# Fitting a minibinder to a bacterial DUF192 protein

The surface this binder covers, on a bacterial DUF192 domain-containing protein, is built mostly from loops, with a helix alongside. It offers aromatic and aliphatic side chains to lean on, and a stretch of backbone open to hydrogen bonding.

Target sequence: MIAKIGDSIIANNVKIASTTIDRMIGLMFKEKMVGFDALLIEPCNSIHTFFMCYAIDVVFLNKNYEVVKIIRNMKPWRLSAIYFRATKVLELQAGTLPENVSKGDKLVMHV

Starting binder, 63 residues: SRRERRLAELLRQLGEAFDELNRAAKAQGPGKFNLSVPPAHRAFARAARILDALAREFGVFIR

Folding the sequences together gives this model.
């Protein structure tokens, strides 16, 4: 699954957290993302990086896939604020979210 | 307020559950984390209940 904003590809292989374990564990205890370049988590309006081995770029999205908040290079052992307007989160390796992505942009998912 | 104290208590308990999960992961060794092992499963179940309470009582979905 591919994520885009306008003509810009954000991620080429988005994994959707589909199991109870994936939704709760996320990227905890893992040394890197394997087989995907972004993780989509829903429902989610706050994230933590406890027990993570690497930093991530974090995009909070509302129900319409519009960007509510961006946290770039979120280090391990952090807790974000609660963004009540967000319903889902896209997580990427730190430094891979294009710099021109900003609040209000609309993310489109393609199979 | 009472509501603020309840939220703080749930977050504290979540921290305790995550600490327990971390200890279970360390006991299993590097790169060998298996959630089905009883200490890890218990910590996971505790965290899940706390996360459910946060979602139901406060609309907080921490992942």
């Amino acid at each position: 699954m591919i994520a885009k904003i306008g003509d810009s590809i954000i991620a080429n292989n988005v994994k959707i957290a589909s199991t109870t374990i994936d939704r709760m564990i996320g990227l905890m205890f893992k040394e890197k993302m394997v087989g995907f370049d972004a993780l989509l988590i829903e429902p989610c309006n706050s994230i933590h990086t406890f027990f993570m081995c690497y930093a991530i770029d974090v995009v909070f999205l509302n129900k319409n896939y519009e960007v509510v908040k961006i946290i770039r290079n979120m280090k391990p052992w952090r807790l974000s604020a609660i963004y009540f307007r967000a319903t889902k989160v896209l997580e990427l390796q730190a430094g891979t979210l294009p710099e021109n992505v900003s609040k209000g942009d609309k993310l489109v998912m393609h199979v | 307020s009472r509501r603020e104290r309840r939220l703080a208590e749930l977050l504290r308990q979540l921290g305790e559950a995550f600490d327990e999960l971390n200890r279970a992961a360390k006991a299993q060794g590097p790169g060998k984390f298996n959630l089905s092992v009883p200490p890890a499963h218990r910590a996971f179940a505790r965290a899940a209940r706390i996360l459910d309470a946060l979602a139901r009582e406060f609309g907080v979905f921490i992942r």

The binder's first helix lies against target Phe29, His48, Phe50 and Phe51, and its second against target Ile21 and Met24. Its C-terminal tail pairs with the backbone of target Asn45, Ser46 and His48 and also reaches target Ile82 and Phe84.

Nothing here comes from a binding experiment: every structure and outcome is computed. Each step makes one or two substitutions in the best design so far, the incumbent, and is compared with it.

## Step 1: phenylalanine 33 to tyrosine

Binder Phe33, in the loop between the helices, rests on target Phe29. With tyrosine there, the design performs about like the incumbent in silico, and the substitution is not kept. Tyr33 meets the same partner, so the added hydroxyl appears to contribute little here.

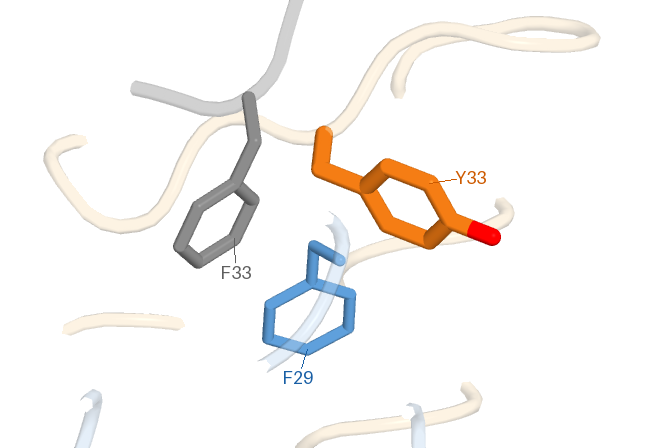
Phenylalanine 33 to tyrosine beside target Phe29, with the old side chain gray, the new one orange and the target blue. Dashes in these pictures mark polar contacts in a single prediction; the text follows the consensus of the predictions, so the two can differ.

## Step 2: phenylalanine 18 to aspartate, phenylalanine 61 to isoleucine

Phe18, on the binder's first helix, sits against target His48, Phe50 and Phe51, while Phe61 in the tail lies over target Pro43, Cys44 and Asn45. The pair underperforms in silico and is dropped. No reliable pose emerges. Each substitution removes an aromatic ring from the interface, and either could be responsible.

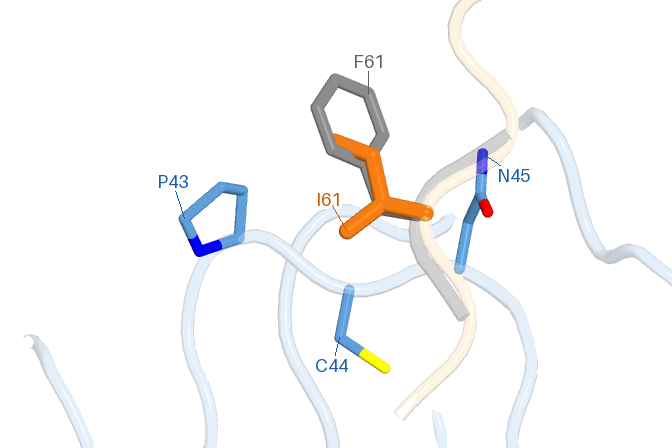
Phenylalanine 61 to isoleucine, with target Pro43, Cys44 and Asn45.

## Step 3: alanine 48 to leucine

Ala48, on the binder's second helix, touches target Met24. Leucine roughly ties in silico, leaving the incumbent in place. The variant's placement is uncertain, so contacts cannot explain why the extra bulk makes so little difference.

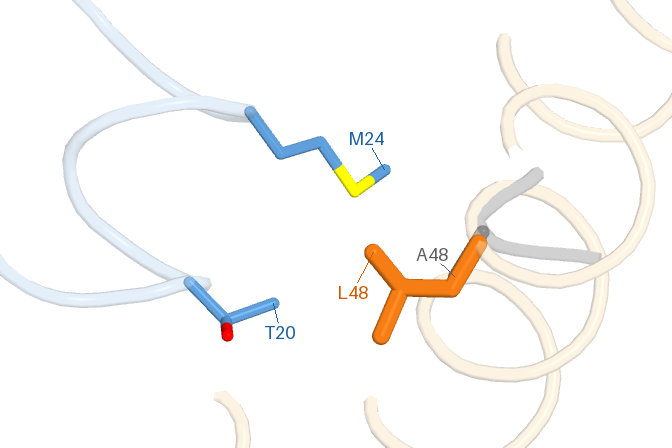
Alanine 48 to leucine, near target Thr20 and Met24.

## Step 4: phenylalanine 33 to tyrosine, phenylalanine 61 to tyrosine

Two binder rings each receive a hydroxyl: Phe33, against target Phe29, and Phe61, against target Pro43, Cys44 and Asn45. Together the substitutions outperform the incumbent in silico, and both are carried forward.

Tyr61 preserves the old packing and backbone hydrogen bonds, while Tyr33 now reaches target Phe51 as well. Target Phe29 gains binder Leu35 as a partner but loses binder Leu21 and Ala25. Since Tyr33 alone is neutral, the benefit may come from Tyr61 or from the combination.

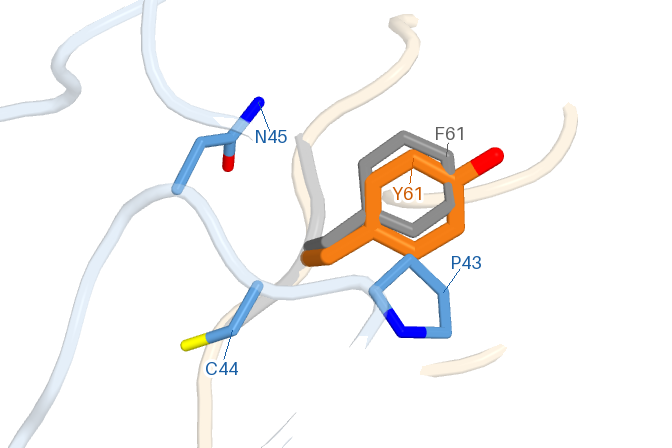
Phenylalanine 61 to tyrosine, with target Pro43, Cys44 and Asn45.

## Step 5: phenylalanine 18 to methionine, isoleucine 62 to phenylalanine

Binder Phe18 faces the rings of target His48, Phe50 and Phe51, and Ile62 in the tail touches target Ser46 and His48. In silico this variant underperforms by a wide margin and is discarded. It has no dependable pose. Losing a ring at position 18, crowding the tail at 62, or both could account for the drop.

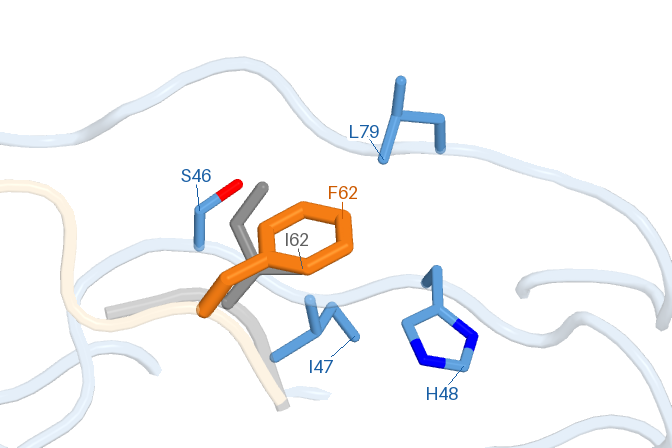
Isoleucine 62 to phenylalanine, with target Ser46, Ile47, His48 and Leu79.

## Step 6: phenylalanine 18 to leucine

Here binder Phe18, the partner of target His48, Phe50 and Phe51, changes on its own. Leucine underperforms in silico, so phenylalanine stays. The new contacts cannot be assigned, but because leucine is also nonpolar, the result suggests that the site favors the size or flat face of a ring.

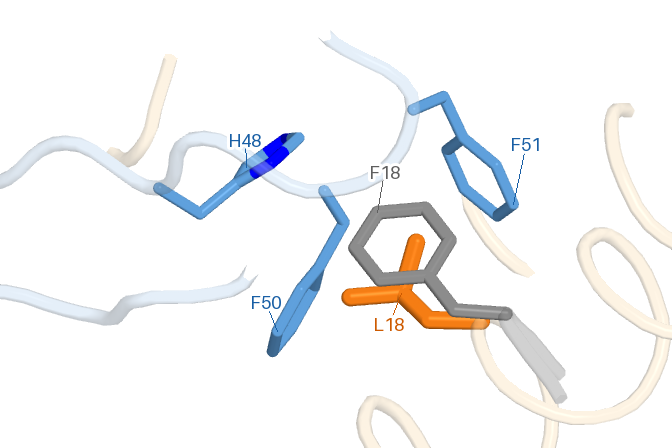
Phenylalanine 18 to leucine, with target His48, Phe50 and Phe51.

## Step 7: arginine 63 to tyrosine

The binder's terminal residue, Arg63, leans on target Ile41 while its backbone pairs with target Ser46 and His48. Tyrosine outperforms it in silico and joins the incumbent.

Tyr63 retains those interactions and adds packing against target Arg23, Met24 and Cys44. The ring probably fills this corner better than a flexible chain, and removing a positive charge near target Arg23 may also help.

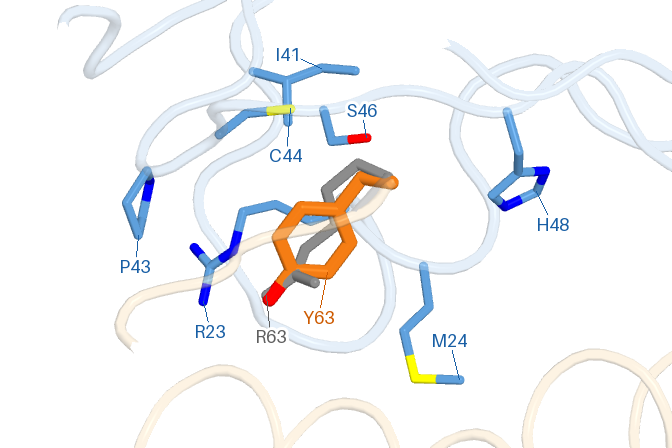
Arginine 63 to tyrosine, among target Arg23, Met24, Ile41, Cys44, Ser46 and His48.

## Step 8: phenylalanine 18 to glutamine

An amide replaces the ring that binder Phe18 sets against target His48, Phe50 and Phe51. The variant heavily underperforms in silico and is set aside. No trustworthy pose is found. As with leucine, the likely cost is the missing ring, whose broad nonpolar face glutamine cannot supply.

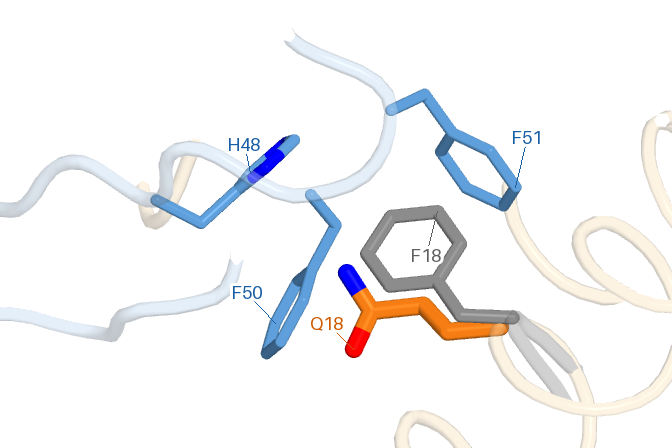
Phenylalanine 18 to glutamine, laid onto the earlier design's pose, with target His48, Phe50 and Phe51.

## Step 9: phenylalanine 58 to histidine

At the end of the second helix, binder Phe58 only grazes target Phe84. Histidine comes out about level in silico and is not adopted. His58 makes the same glancing contact, which suggests that this position is too peripheral for the exchange to matter.

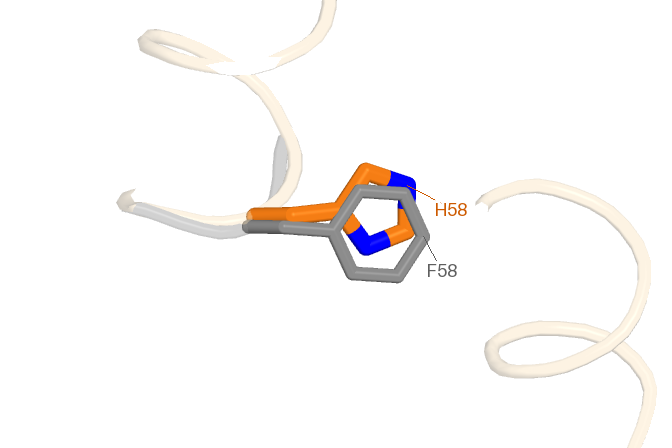
Phenylalanine 58 to histidine, with no target residue close enough to be drawn.

## Step 10: alanine 25 to leucine

In the incumbent, Ala25 on the first helix has no consistent contact with the target. The leucine variant outperforms by a large margin in silico and becomes the new incumbent.

Leu25 reaches both target Phe29 and Phe51, plausibly filling a hydrophobic gap that a methyl group leaves open. Elsewhere, binder Tyr33 gains a hydrogen bond to target Lys30, and binder Phe44 picks up target Ile25.

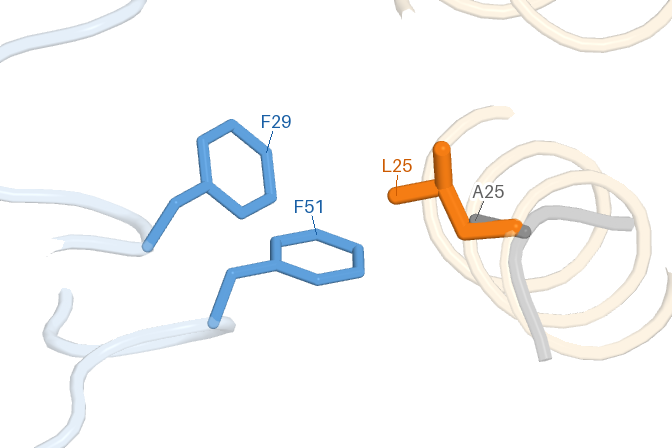
Alanine 25 to leucine, with target Phe29 and Phe51.

## Step 11: alanine 48 to tyrosine, tyrosine 63 to glutamate

Binder Ala48 and Tyr63 both touch target Met24, and Tyr63 also meets target Arg23, Ile41 and Cys44. The double substitution underperforms sharply in silico and goes no further. Its binding mode is unresolved. A bulky ring at position 48 might crowd the target helix, and glutamate at 63 gives up aromatic surface, but the effects cannot be separated.

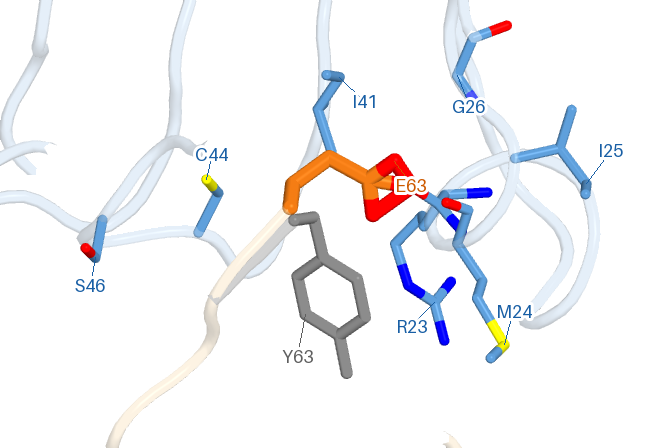
Tyrosine 63 to glutamate, with target residues including Arg23, Met24, Ile41 and Cys44.

## Step 12: valine 60 to glutamate

Val60, in the binder's tail, nestles against target Ile82 and Phe84. With glutamate, the design greatly underperforms in silico, and valine remains.

Glu60 still touches target Ile82 but no longer Phe84, and the hydrogen bond from binder Tyr33 to target Lys30 disappears. Pulling a carboxylate out of water and onto a nonpolar patch is probably costly.

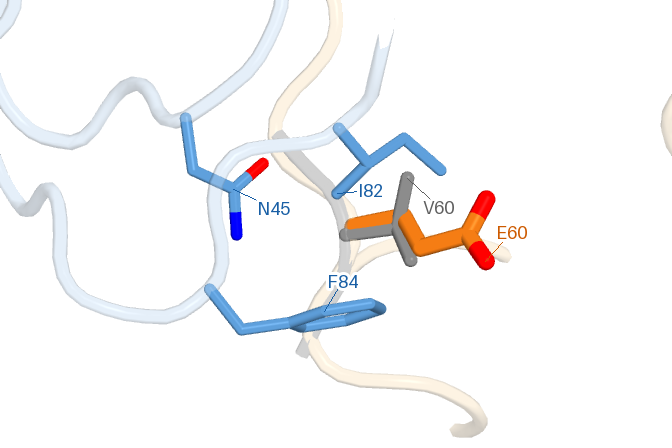
Valine 60 to glutamate, with target Asn45, Ile82 and Phe84.

## Step 13: leucine 21 to phenylalanine

Binder Leu21, on the first helix, contacts target Phe51. Phenylalanine underperforms in silico and is not retained.

Phe21 touches target Phe29 as well as Phe51, but binder Leu35 loses its own contact with Phe29. The larger ring may disturb its neighbors, a reminder that extra contact at one position need not improve the whole interface.

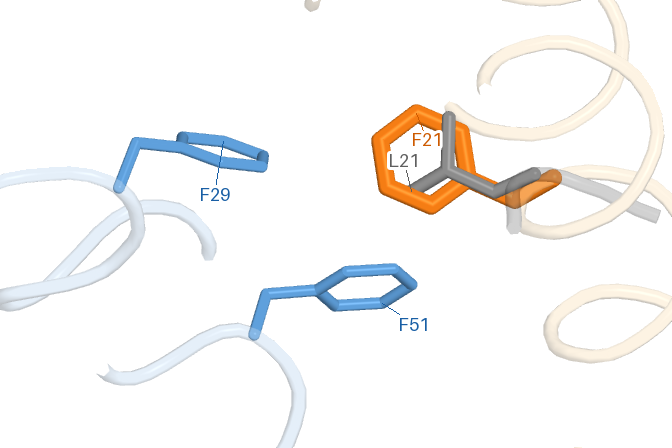
Leucine 21 to phenylalanine, with target Phe29 and Phe51.

## Step 14: leucine 21 to lysine, alanine 47 to glycine

Binder Leu21 rests on target Phe51, while Ala47 on the second helix just brushes target Met24. In silico the pair underperforms severely, and the incumbent stands.

Lys21 leaves target Phe51 for Met28 and hydrogen bonds to the backbone of target Met24, which Gly47 still only skims. Binder Leu25, Tyr33 and Leu35 lose their links to target Phe51, Lys30 and Phe29, respectively. A charge may disrupt this hydrophobic cluster, and glycine may loosen the helix; neither is tested alone.

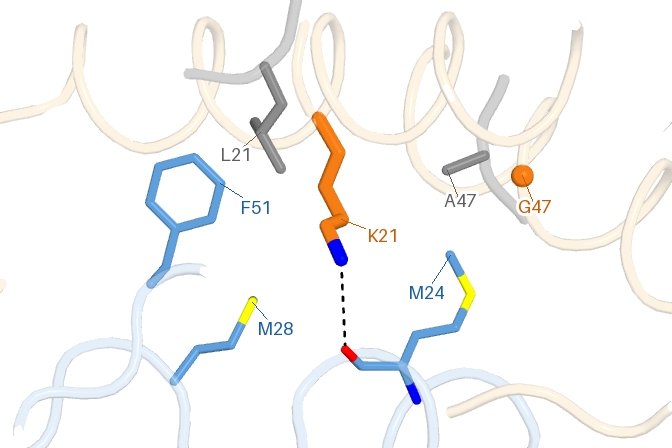
Leucine 21 to lysine and alanine 47 to glycine, with target Met24, Met28 and Phe51.

## Step 15: asparagine 22 to aspartate

Asn22, on the binder's first helix, lies against target Phe51. Aspartate makes no clear difference in silico, so asparagine stays. Asp22 has nearly the same shape and keeps the contact, perhaps with its charge still exposed to water.

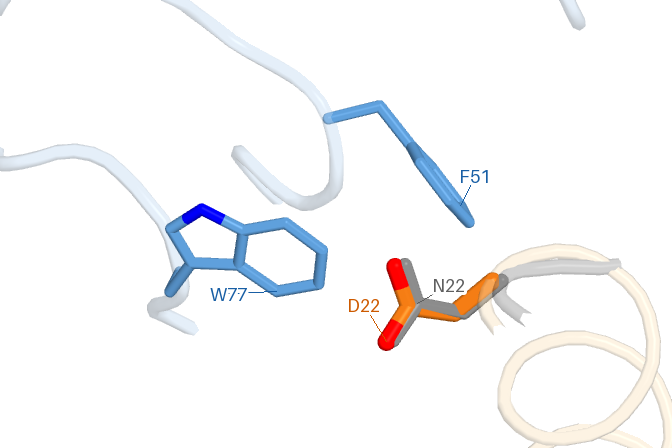
Asparagine 22 to aspartate, with target Phe51 and Trp77.

## Step 16: leucine 51 to glutamine

Binder Leu51 meets target Met24 from the second helix. The glutamine variant about matches the incumbent in silico without replacing it. Gln51 maintains the contact, possibly through its methylene groups, so a fully hydrophobic side chain seems unnecessary here.

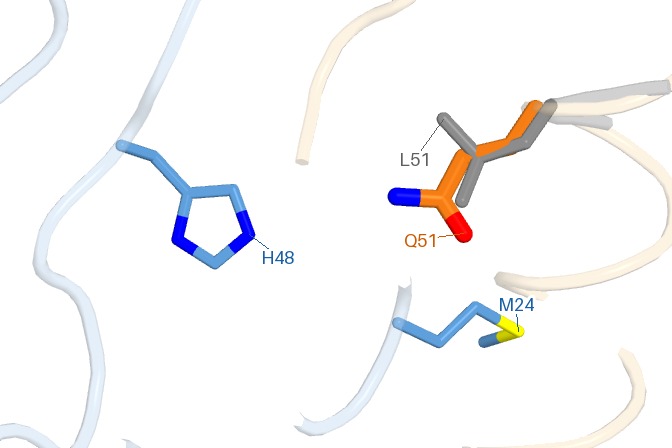
Leucine 51 to glutamine, with target Met24 and His48.

## Step 17: phenylalanine 44 to glutamine

Phe44, also on the binder's second helix, covers target Met24 and Ile25. Glutamine underperforms markedly in silico and is rejected.

Gln44 makes only faint contact with target Ile21 and Met24. The first helix is affected too: binder Phe18 loses target Phe50 and gains Met24 and Met28, while binder Leu21 and Leu25 come off target Phe51. The ring at position 44 therefore seems to help seat both helices.

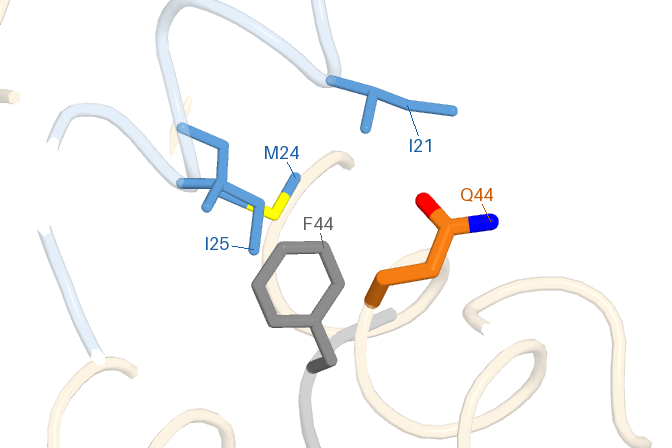
Phenylalanine 44 to glutamine, with target Ile21, Met24 and Ile25.

## Step 18: valine 60 to aspartate

Aspartate takes the place of binder Val60, which touches target Ile82 and Phe84. The design underperforms by a long way in silico, leaving the incumbent unchanged. Its pose is too uncertain to interpret, but the outcome agrees with glutamate's: this patch appears to disfavor a negative charge at either side-chain length.

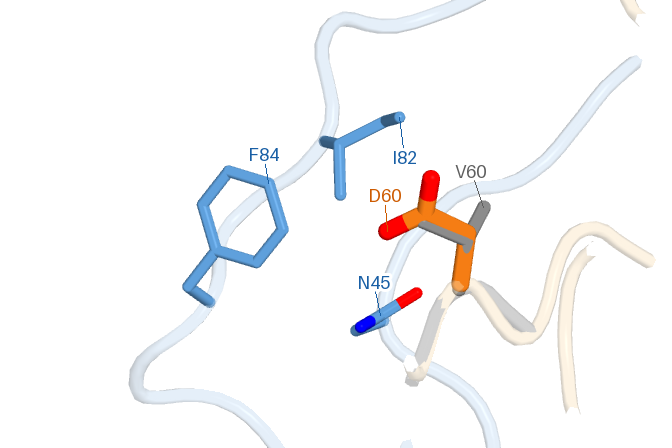
Valine 60 to aspartate, with target Asn45, Ile82 and Phe84.

## The resulting design

The best design overall is the one from step 10, which far outperforms the start in silico and has a confidently predicted interface. It carries alanine 25 to leucine, phenylalanine 33 to tyrosine, phenylalanine 61 to tyrosine and arginine 63 to tyrosine.

Final sequence: SRRERRLAELLRQLGEAFDELNRALKAQGPGKYNLSVPPAHRAFARAARILDALAREFGVYIY

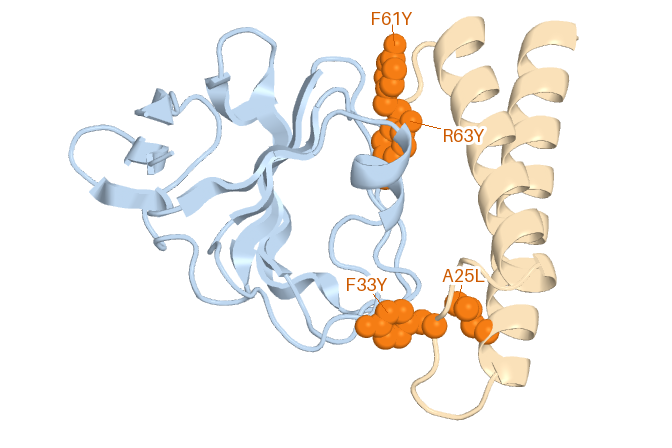
The whole final complex, with the target pale blue, the binder pale orange and side chains that differ from the start as orange spheres.

## What this target wants from a binder

The predictions favor well-fitted hydrophobic side chains against the target's rings. On the binder's first helix, that means phenylalanine at 18 facing target His48, Phe50 and Phe51, leucine at 21 on target Phe51, and leucine at 25 spanning target Phe29 and Phe51. On the second helix, they favor phenylalanine at 44 over target Met24 and Ile25.

In the tail, the models favor backbone pairing with target Asn45, Ser46 and His48, a nonpolar valine at 60 against target Ile82 and Phe84, and tyrosine at 63 beside target Arg23, Met24 and Ile41. Tyrosines at binder positions 33 and 61 are supported as a pair. Binder positions 22, 51 and 58 look more forgiving, each accepting the one polar replacement tried.

To preserve predicted binding, avoid removing the ring at binder position 18 or 44, placing an acidic residue at 60, or enlarging Leu21 to phenylalanine. Lysine at 21 and glutamate at 63 are also suspect, though each is seen only alongside another substitution.